# Mutating a nanobody against a YD repeat-containing protein

The target is a YD repeat-containing protein from Pseudomonadota.

Target sequence: MTTSHTADATDQPAGGQRFFVSYSGVRLPFRLVTELTPAEIHNRNTFFRADYDAAGRLLGFEKVVYGEVAMSHRYRYYPCGALQQADITNHADEETTVLEFPQPVAG

Starting nanobody, numbered sequentially: QLQLVESGGGLVQAGGSMRLSCAASRNILYLPIGWHRQAPGKQRELVAKIARESIKYADSVKGRFTISRDNTKNTVYLQMNSLKVEDTAVYYCAAQDLIDPPAYWGQGTQVTVSS

The two are predicted to dock like this:
Amino acid sequence: MTTSHTADATDQPAGGQRFFVSYSGVRLPFRLVTELTPAEIHNRNTFFRADYDAAGRLLGFEKVVYGEVAMSHRYRYYPCGALQQADITNHADEETTVLEFPQPVAG
Amino acid sequence: QLQLVESGGGLVQAGGSMRLSCAASRNILYLPIGWHRQAPGKQRELVAKIARESIKYADSVKGRFTISRDNTKNTVYLQMNSLKVEDTAVYYCAAQDLIDPPAYWGQGTQVTVSS
């Protein structure tokens, strides 16, 4: 049922890419903080480039340093929303570490 | 900052066993952590790595070496059995940060296997 709002359907692509200054957290998945506009990235040596699904859940990110991807994370989730798997790639040697998390047991 | 301290190295006869320990200064539950070794004149090579529930071994040590972790003591172990002269090397503990690419390294411990 899209009428005169067809142009609005293209304002923000679903699962869009977003940019951040830093991260927080000690457990996976990390939380990215201090969002940047594309224009604000221009003069930064270090920033985070992240992908979100339509529900706003973090699918993964890349840490960019001096124009090169240094580290990246990709996340998969159980249907309940708990983290199932994290693939962490060190781009200096392209080595990927896979971390698996057991599904939480309902108490 | 993470500090890693290796212990347990020394002299052992071929066919013998030795256990190395790597004590970490803080929690290492999520960190890929493991052992590398460097023999004289050779490049440093991965020996064993543990990352939460995943374990990887170099082909040359499979079936002879076992890596394990005690998260309550922030310590990783390398049990080395059926040691060979070619296992002689300095063994280093190393941990990879999940966000900052430079790994943390210990000072190393010498393992010498005599025939």
């Amino acid at each position: 049922m899209t009428t005169s709002h067809t142009a609005d359907a293209t304002d923000q692509p679903a699962g869009g890419q977003r940019f951040f200054v830093s991260y927080s957290g000690v457990r996976l998945p990390f939380r990215l903080v201090t969002e940047l506009t594309p224009a604000e990235i221009h003069n930064r040596n270090t920033f985070f480039r992240a992908d979100y699904d339509a529900a706003g859940r973090l699918l993964g990110f890349e840490k960019v340093v001096y124009g090169e991807v240094a580290m990246s994370h990709r996340y998969r989730y159980y249907p309940c929303g708990a983290l199932q798997q994290a693939d962490i790639t060190n781009h200096a040697d392209e080595e990927t570490t896979v971390l698996e998390f057991p599904q939480p047991v309902a108490g | 900052q993470l500090q890693l301290v290796e212990s347990g190295g020394g002299l052992v006869q071929a066919g013998g066993s030795m256990r190395l320990s790597c004590a970490a200064s803080r929690n290492i539950l999520y960190l890929p952590i493991g052992w590398h070794r460097q023999a004289p004149g050779k490049q440093r090579e991965l020996v064993a790595k543990i990352a939460r529930e995943s374990i990887k071994y170099a082909d040359s040590v499979k079936g002879r070496f076992t890596i394990s972790r005690d998260n309550t003591k922030n310590t990783v172990y390398l049990q080395m059995n059926s040691l060979k002269v070619e296992d002689t090397a300095v063994y280093y503990c190393a941990a990879q940060d999940l966000i900052d690419p430079p790994a943390y390294w210990g000072q190393g411990t010498q393992v010498t296997v005599s025939s």

None of these binders has been made or assayed; all structures and outcomes are computed predictions.

## CDR1, CDR2 and the start of CDR3

Problem: Binder L29 has no steady contact, while R52 rests on target L99 and F101 and hydrogen-bonds to the E100 backbone. What do L29E and R52Y do together?

Solution: The candidate ranks higher and becomes the current lead. Y52 keeps the packing without the hydrogen bond, and E29 finds no steady partner. Binder K49 and A51 gain contacts with target T97 and L99, respectively. An aromatic ring may suit this nonpolar patch, but neither mutation is isolated.

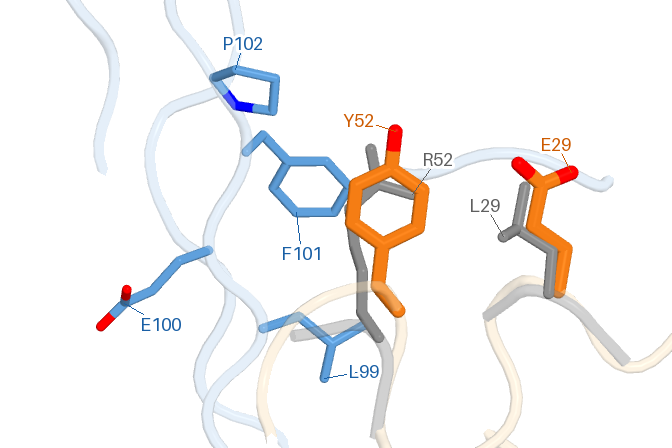
R52Y and L29E, with old side chains gray, new ones orange, and target residues including L99 and F101 blue. The close-ups each come from a single predicted structure, whose polar contacts are dashed; only those that persist from model to model count as bonds in the text.

Problem: Binder Y30 lies against target R27, L28 and F101, and binder Q96 hydrogen-bonds to target N90. What follows from Y30T with Q96A?

Solution: The pair is predicted to be deleterious. T30 reaches only target V26, and A96 holds no contact. Both side chains are probably too short.

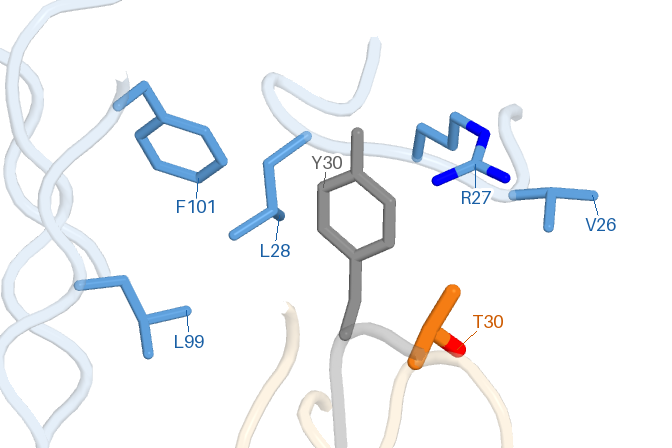
Y30T beside target V26, R27, L28 and F101.

## The CDR3 loop

Problem: Binder P101 sits on target A70 and M71, its backbone hydrogen-bonded to N90. How does P101V fare?

Solution: It ranks far lower, with no reliable binding pose. Proline's ring restricts the backbone and may keep CDR3 in shape.

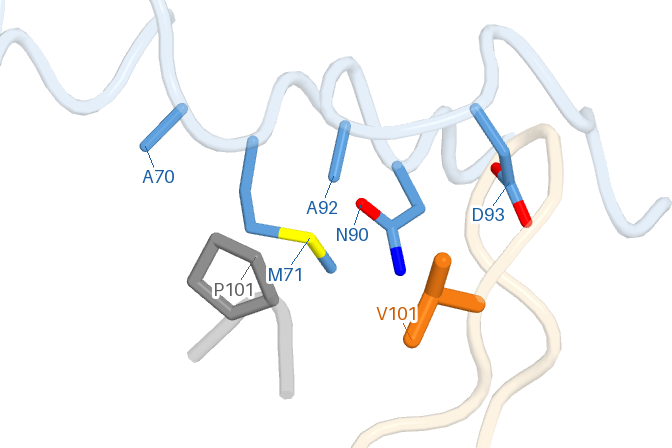
P101V overlaid on the earlier pose, near target A70, M71 and N90.

Problem: Binder I99 occupies an aromatic pocket formed by target Y23, F30, F48 and F61. What does I99V do?

Solution: It is predicted to be neutral, so the lead keeps isoleucine. Valine loses target F48 but retains the other rings, which apparently suffices.

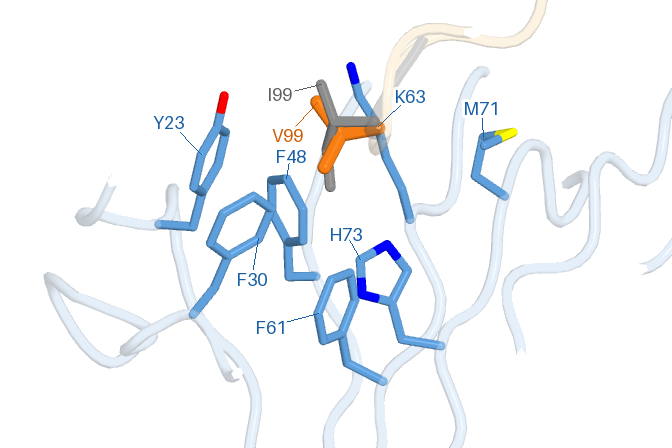
I99V among target Y23, F30, F48 and F61.

Problem: Binder Q96 touches and hydrogen-bonds to target N90. What happens with Q96R?

Solution: The candidate is predicted to bind more tightly and becomes the lead. R96 forms salt bridges with target D93 and E95, and binder I99 gains a backbone hydrogen bond to target K63. Charge pairing likely outweighs the CDR2 contacts lost at target T97 and L99.

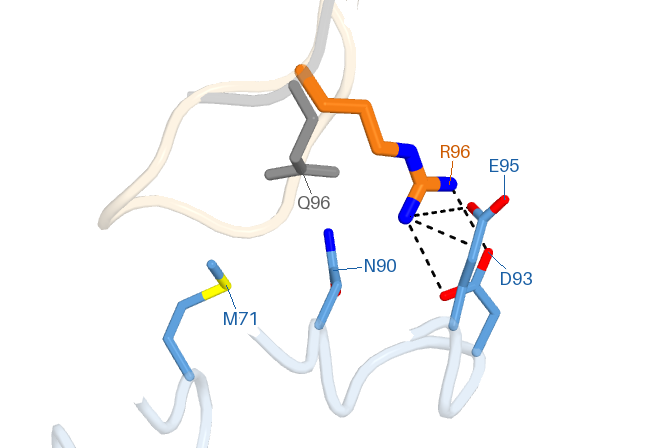
Q96R near target N90, D93 and E95.

## CDR2 and the aromatic pocket

Problem: Binder Y52 now leans on target F101, while binder D97 grazes target M71. How do Y52W and D97F affect the complex?

Solution: They are predicted to destabilize it greatly. W52 reaches target R27, L28 and F101, the last two of which binder Y30 loses. F97 still only grazes target M71. Tryptophan may crowd CDR1, though replacing the aspartate could also matter.

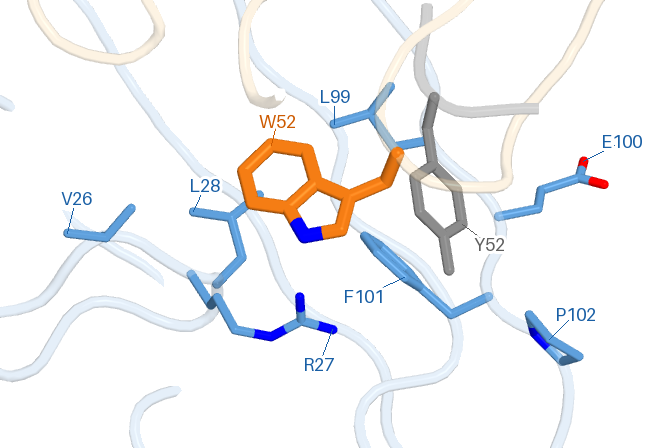
Y52W beside target R27, L28 and F101.

Problem: What if Y52V alone replaces the binder ring lying on target F101?

Solution: The result is a poorer predicted binder. V52 touches both target L99 and F101, so the contacts do not explain the drop.

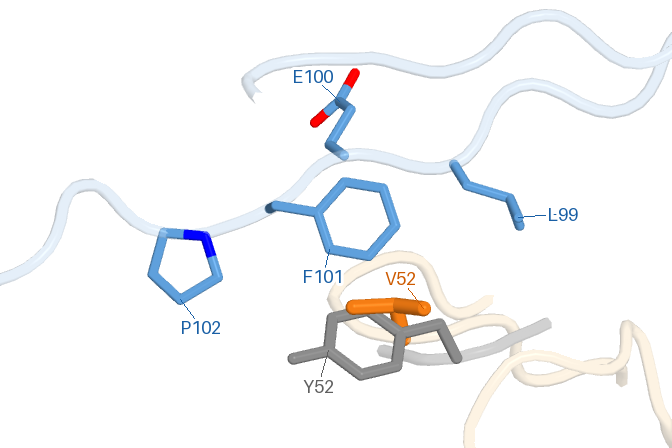
Y52V next to target L99 and F101.

Problem: Binder I99 contacts the target's aromatic pocket and, through its backbone, target K63. What is the effect of I99M?

Solution: The candidate ranks about the same and is not kept. Methionine preserves those contacts and adds target H73, suggesting that the pocket accepts several hydrophobic shapes.

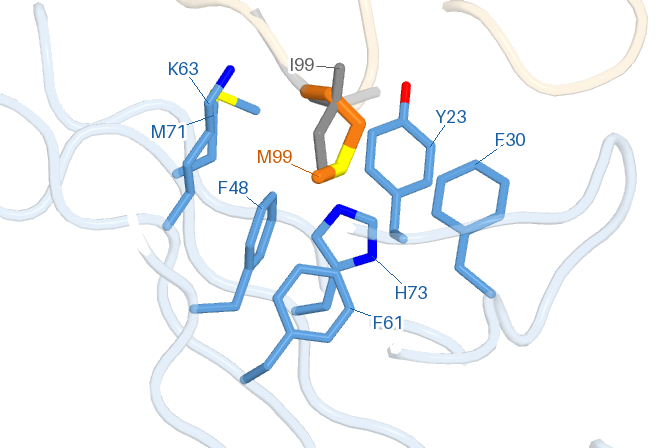
I99M among target Y23, F30, F61 and H73.

## Around CDR1

Problem: Binder P32 rests on target T97, and binder A103 has no steady partner. What do P32L and A103P do?

Solution: This candidate is predicted to bind more weakly. L32 still meets target T97 and P103 brushes target N90, but the pose shifts and CDR1 loses its contacts with target R27. Removing one proline and adding another may reshape the loops.

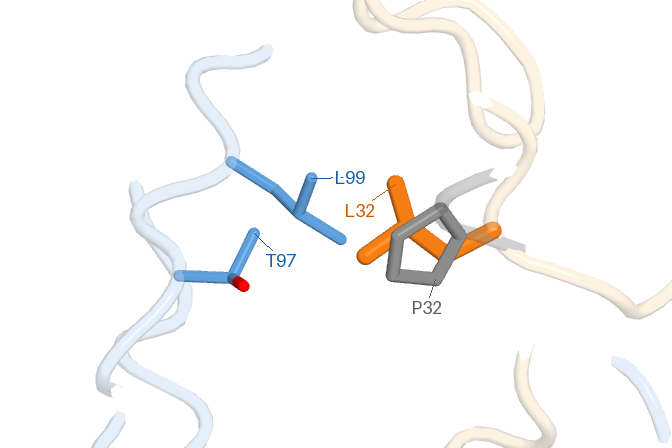
P32L beside target T97 and L99.

Problem: In the current lead, binder E29 forms a salt bridge with target R27. Binder Y30 hydrogen-bonds to that arginine and touches target L28 and F101. How does E29Q with Y30W compare?

Solution: It ranks lower. Q29 has no lasting contact, and W30 merely lies against target R27. The missing charge, the missing hydroxyl or the larger ring could be responsible.

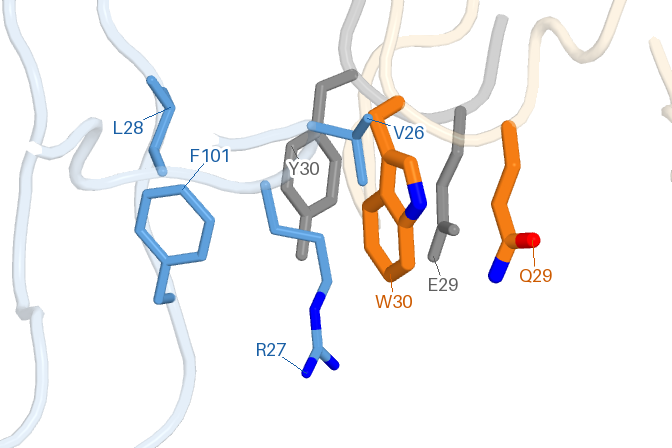
Y30W and E29Q near target R27, L28 and F101.

## The acidic patch and neighboring hydrophobic sites

Problem: Binder R96 pairs with target D93 and E95, and binder I99 sits in the aromatic pocket. What comes of R96S with I99A?

Solution: The mutations are predicted to be deleterious. The nanobody adopts a different pose, with S96 skimming target F101 and A99 disengaged. Shortening both side chains probably removes two anchors.

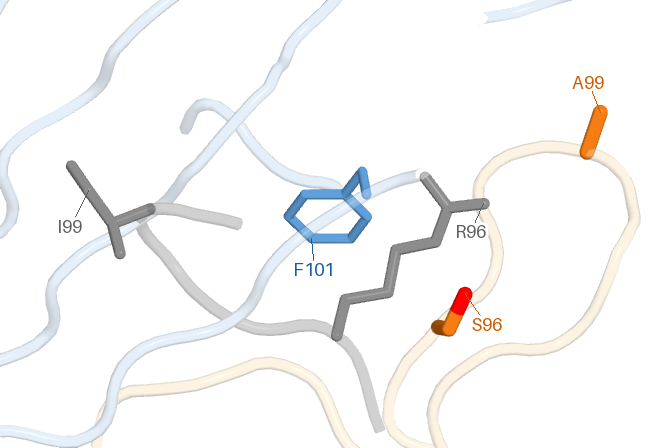
I99A and R96S with target F101, the old binder overlaid on the new pose.

Problem: How does R96Y fare in place of the binder's salt bridges to target D93 and E95?

Solution: It gives a much poorer predicted binder. Y96 scarcely reaches target E95, and CDR3 loses backbone hydrogen bonds to target K63 and N90. A neutral ring seems unable to replace the charge.

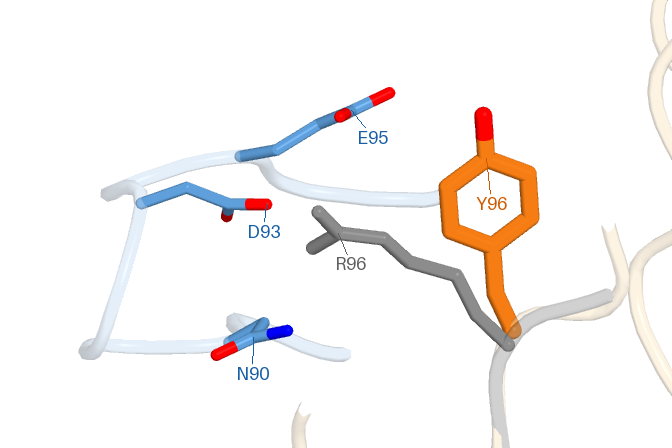
R96Y near target N90, D93 and E95.

Problem: R96L swaps the same salt-bridging arginine for an aliphatic side chain. Where does it rank?

Solution: It ranks far lower. L96 settles against target T97, while CDR1 loses polar contacts with target R27. Leucine offers the carboxylates no partner, a likely cause.

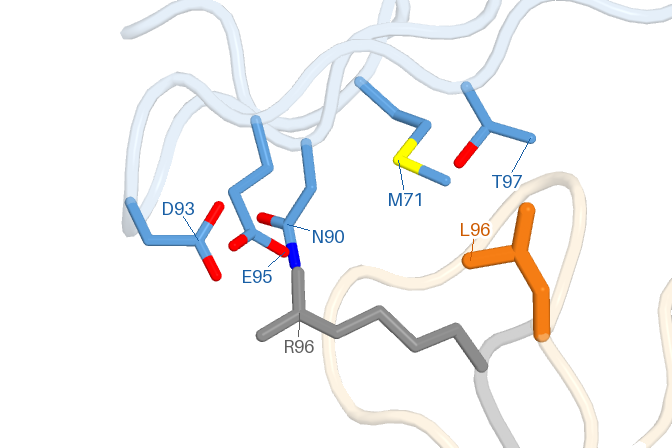
R96L near target D93, E95 and T97.

Problem: Binder A51 lightly touches target T97 and L99, and binder I99 lies among the pocket's rings. What do A51V and I99E do?

Solution: They are predicted to destabilize the complex severely, and no dependable pose emerges. Burying a carboxylate in a nonpolar pocket is plausibly costly, although the pair does not isolate that effect.

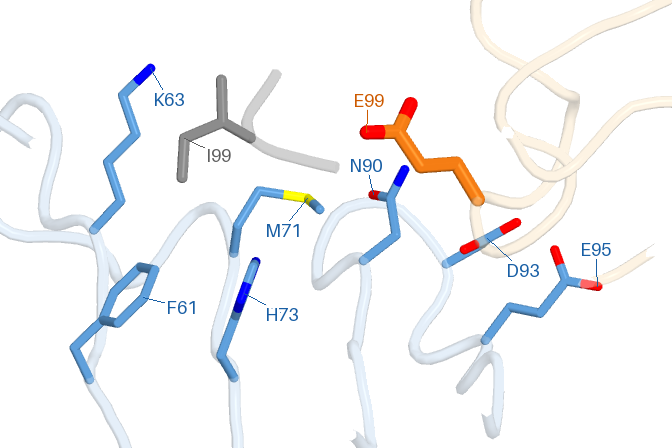
I99E overlaid on the earlier pose, with target F61, K63 and H73.

Problem: Binder E29 pairs with target R27. Binder L98 nestles against target L28, F30 and I88, its backbone hydrogen-bonded to H73. What follows from E29R with L98K?

Solution: The candidate is predicted to bind far more weakly and cannot be placed with confidence. R29 may repel target R27, and K98 would bring charge into a hydrophobic site.

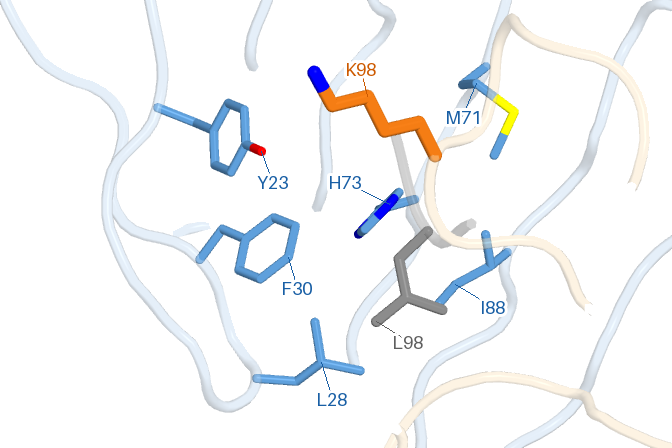
L98K overlaid on the earlier pose, among target L28, F30 and I88.

Problem: R96N puts a small amide where the binder's arginine meets target D93 and E95. What is the result?

Solution: It is predicted to be strongly deleterious, leaving the pose uncertain. Polarity alone appears insufficient without arginine's reach and charge.

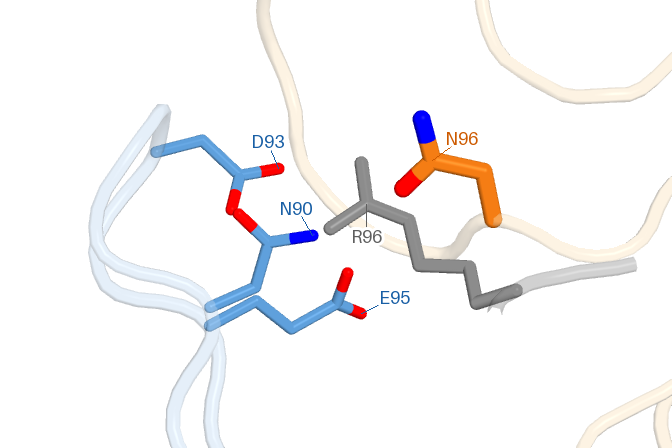
R96N overlaid on the earlier pose, near target D93 and E95.

## CDR2 and CDR3 along the target's strands

Problem: Binder A51 only brushes target T97 and L99, while binder I99 occupies the aromatic pocket. How does A51V with I99V perform?

Solution: It is a better predicted binder and becomes the lead. V51 now presses against target T97 and L99, and V99 stays in the pocket without reaching F48. Binder Y52 regains target L99 and binder N27 meets target V26, though binder K49 loses its salt bridge to target E95. Since I99V alone is neutral in an earlier lead, fuller packing at position 51 probably explains the gain.

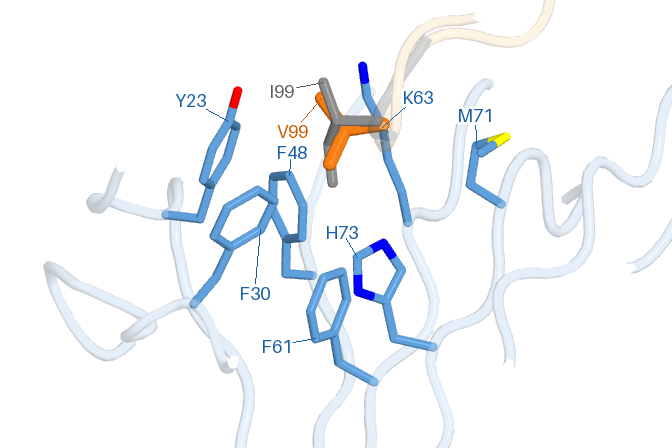
I99V among target Y23, F30, F61 and K63.

Problem: Binder P101 contacts target A70, M71 and N90, whereas binder A103 has no steady contact. What do P101V and A103P do together?

Solution: The candidate ranks lower. V101 keeps proline's contacts and P103 adds none. Binder V99 trades target F61 for F48 and loses its backbone hydrogen bond to K63, while binder V51 loses target L99. Relocating the proline may distort CDR3.

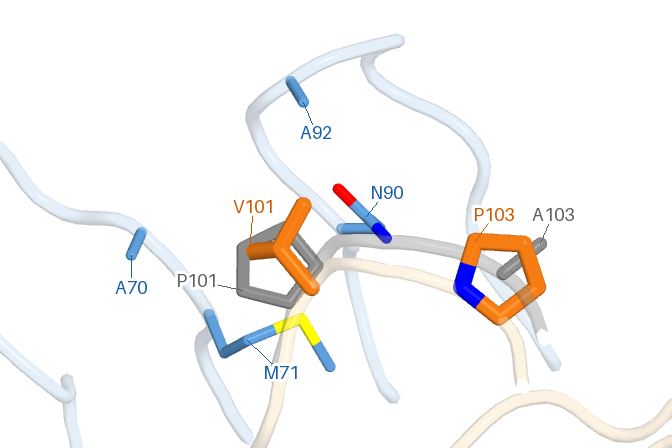
P101V and A103P near target A70, M71 and N90.

## The whole interface

The best design carries L29E, A51V, R52Y, Q96R and I99V. It ranks far higher than the start, and its interface is predicted with moderate confidence.

Final sequence: QLQLVESGGGLVQAGGSMRLSCAASRNIEYLPIGWHRQAPGKQRELVAKIVYESIKYADSVKGRFTISRDNTKNTVYLQMNSLKVEDTAVYYCAARDLVDPPAYWGQGTQVTVSS

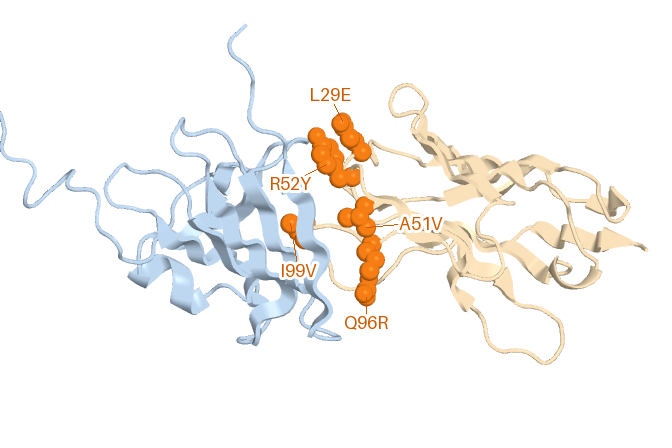
The final complex, with the target pale blue, the binder pale orange and side chains changed from the start as orange spheres.

In binder CDR3, the predictions favor arginine at 96 to pair with target D93 and E95, and leucine at 98 against target L28, F30 and I88. Position 99 accepts valine, isoleucine or methionine in the aromatic pocket. Binder D100, never varied, pairs with target K63, and proline is preferred at 101, over target A70 and M71.

In the other loops, they favor tyrosine at 30 against target R27, proline at 32 on target T97, and valine at 51 with tyrosine at 52 along target T97, L99 and F101.

They disfavor uncharged replacements for binder R96 and valine at 52 or 101. On the less certain evidence of paired mutations, they also argue against charge at binder 98 or 99, tryptophan at 30 or 52, and proline at 103.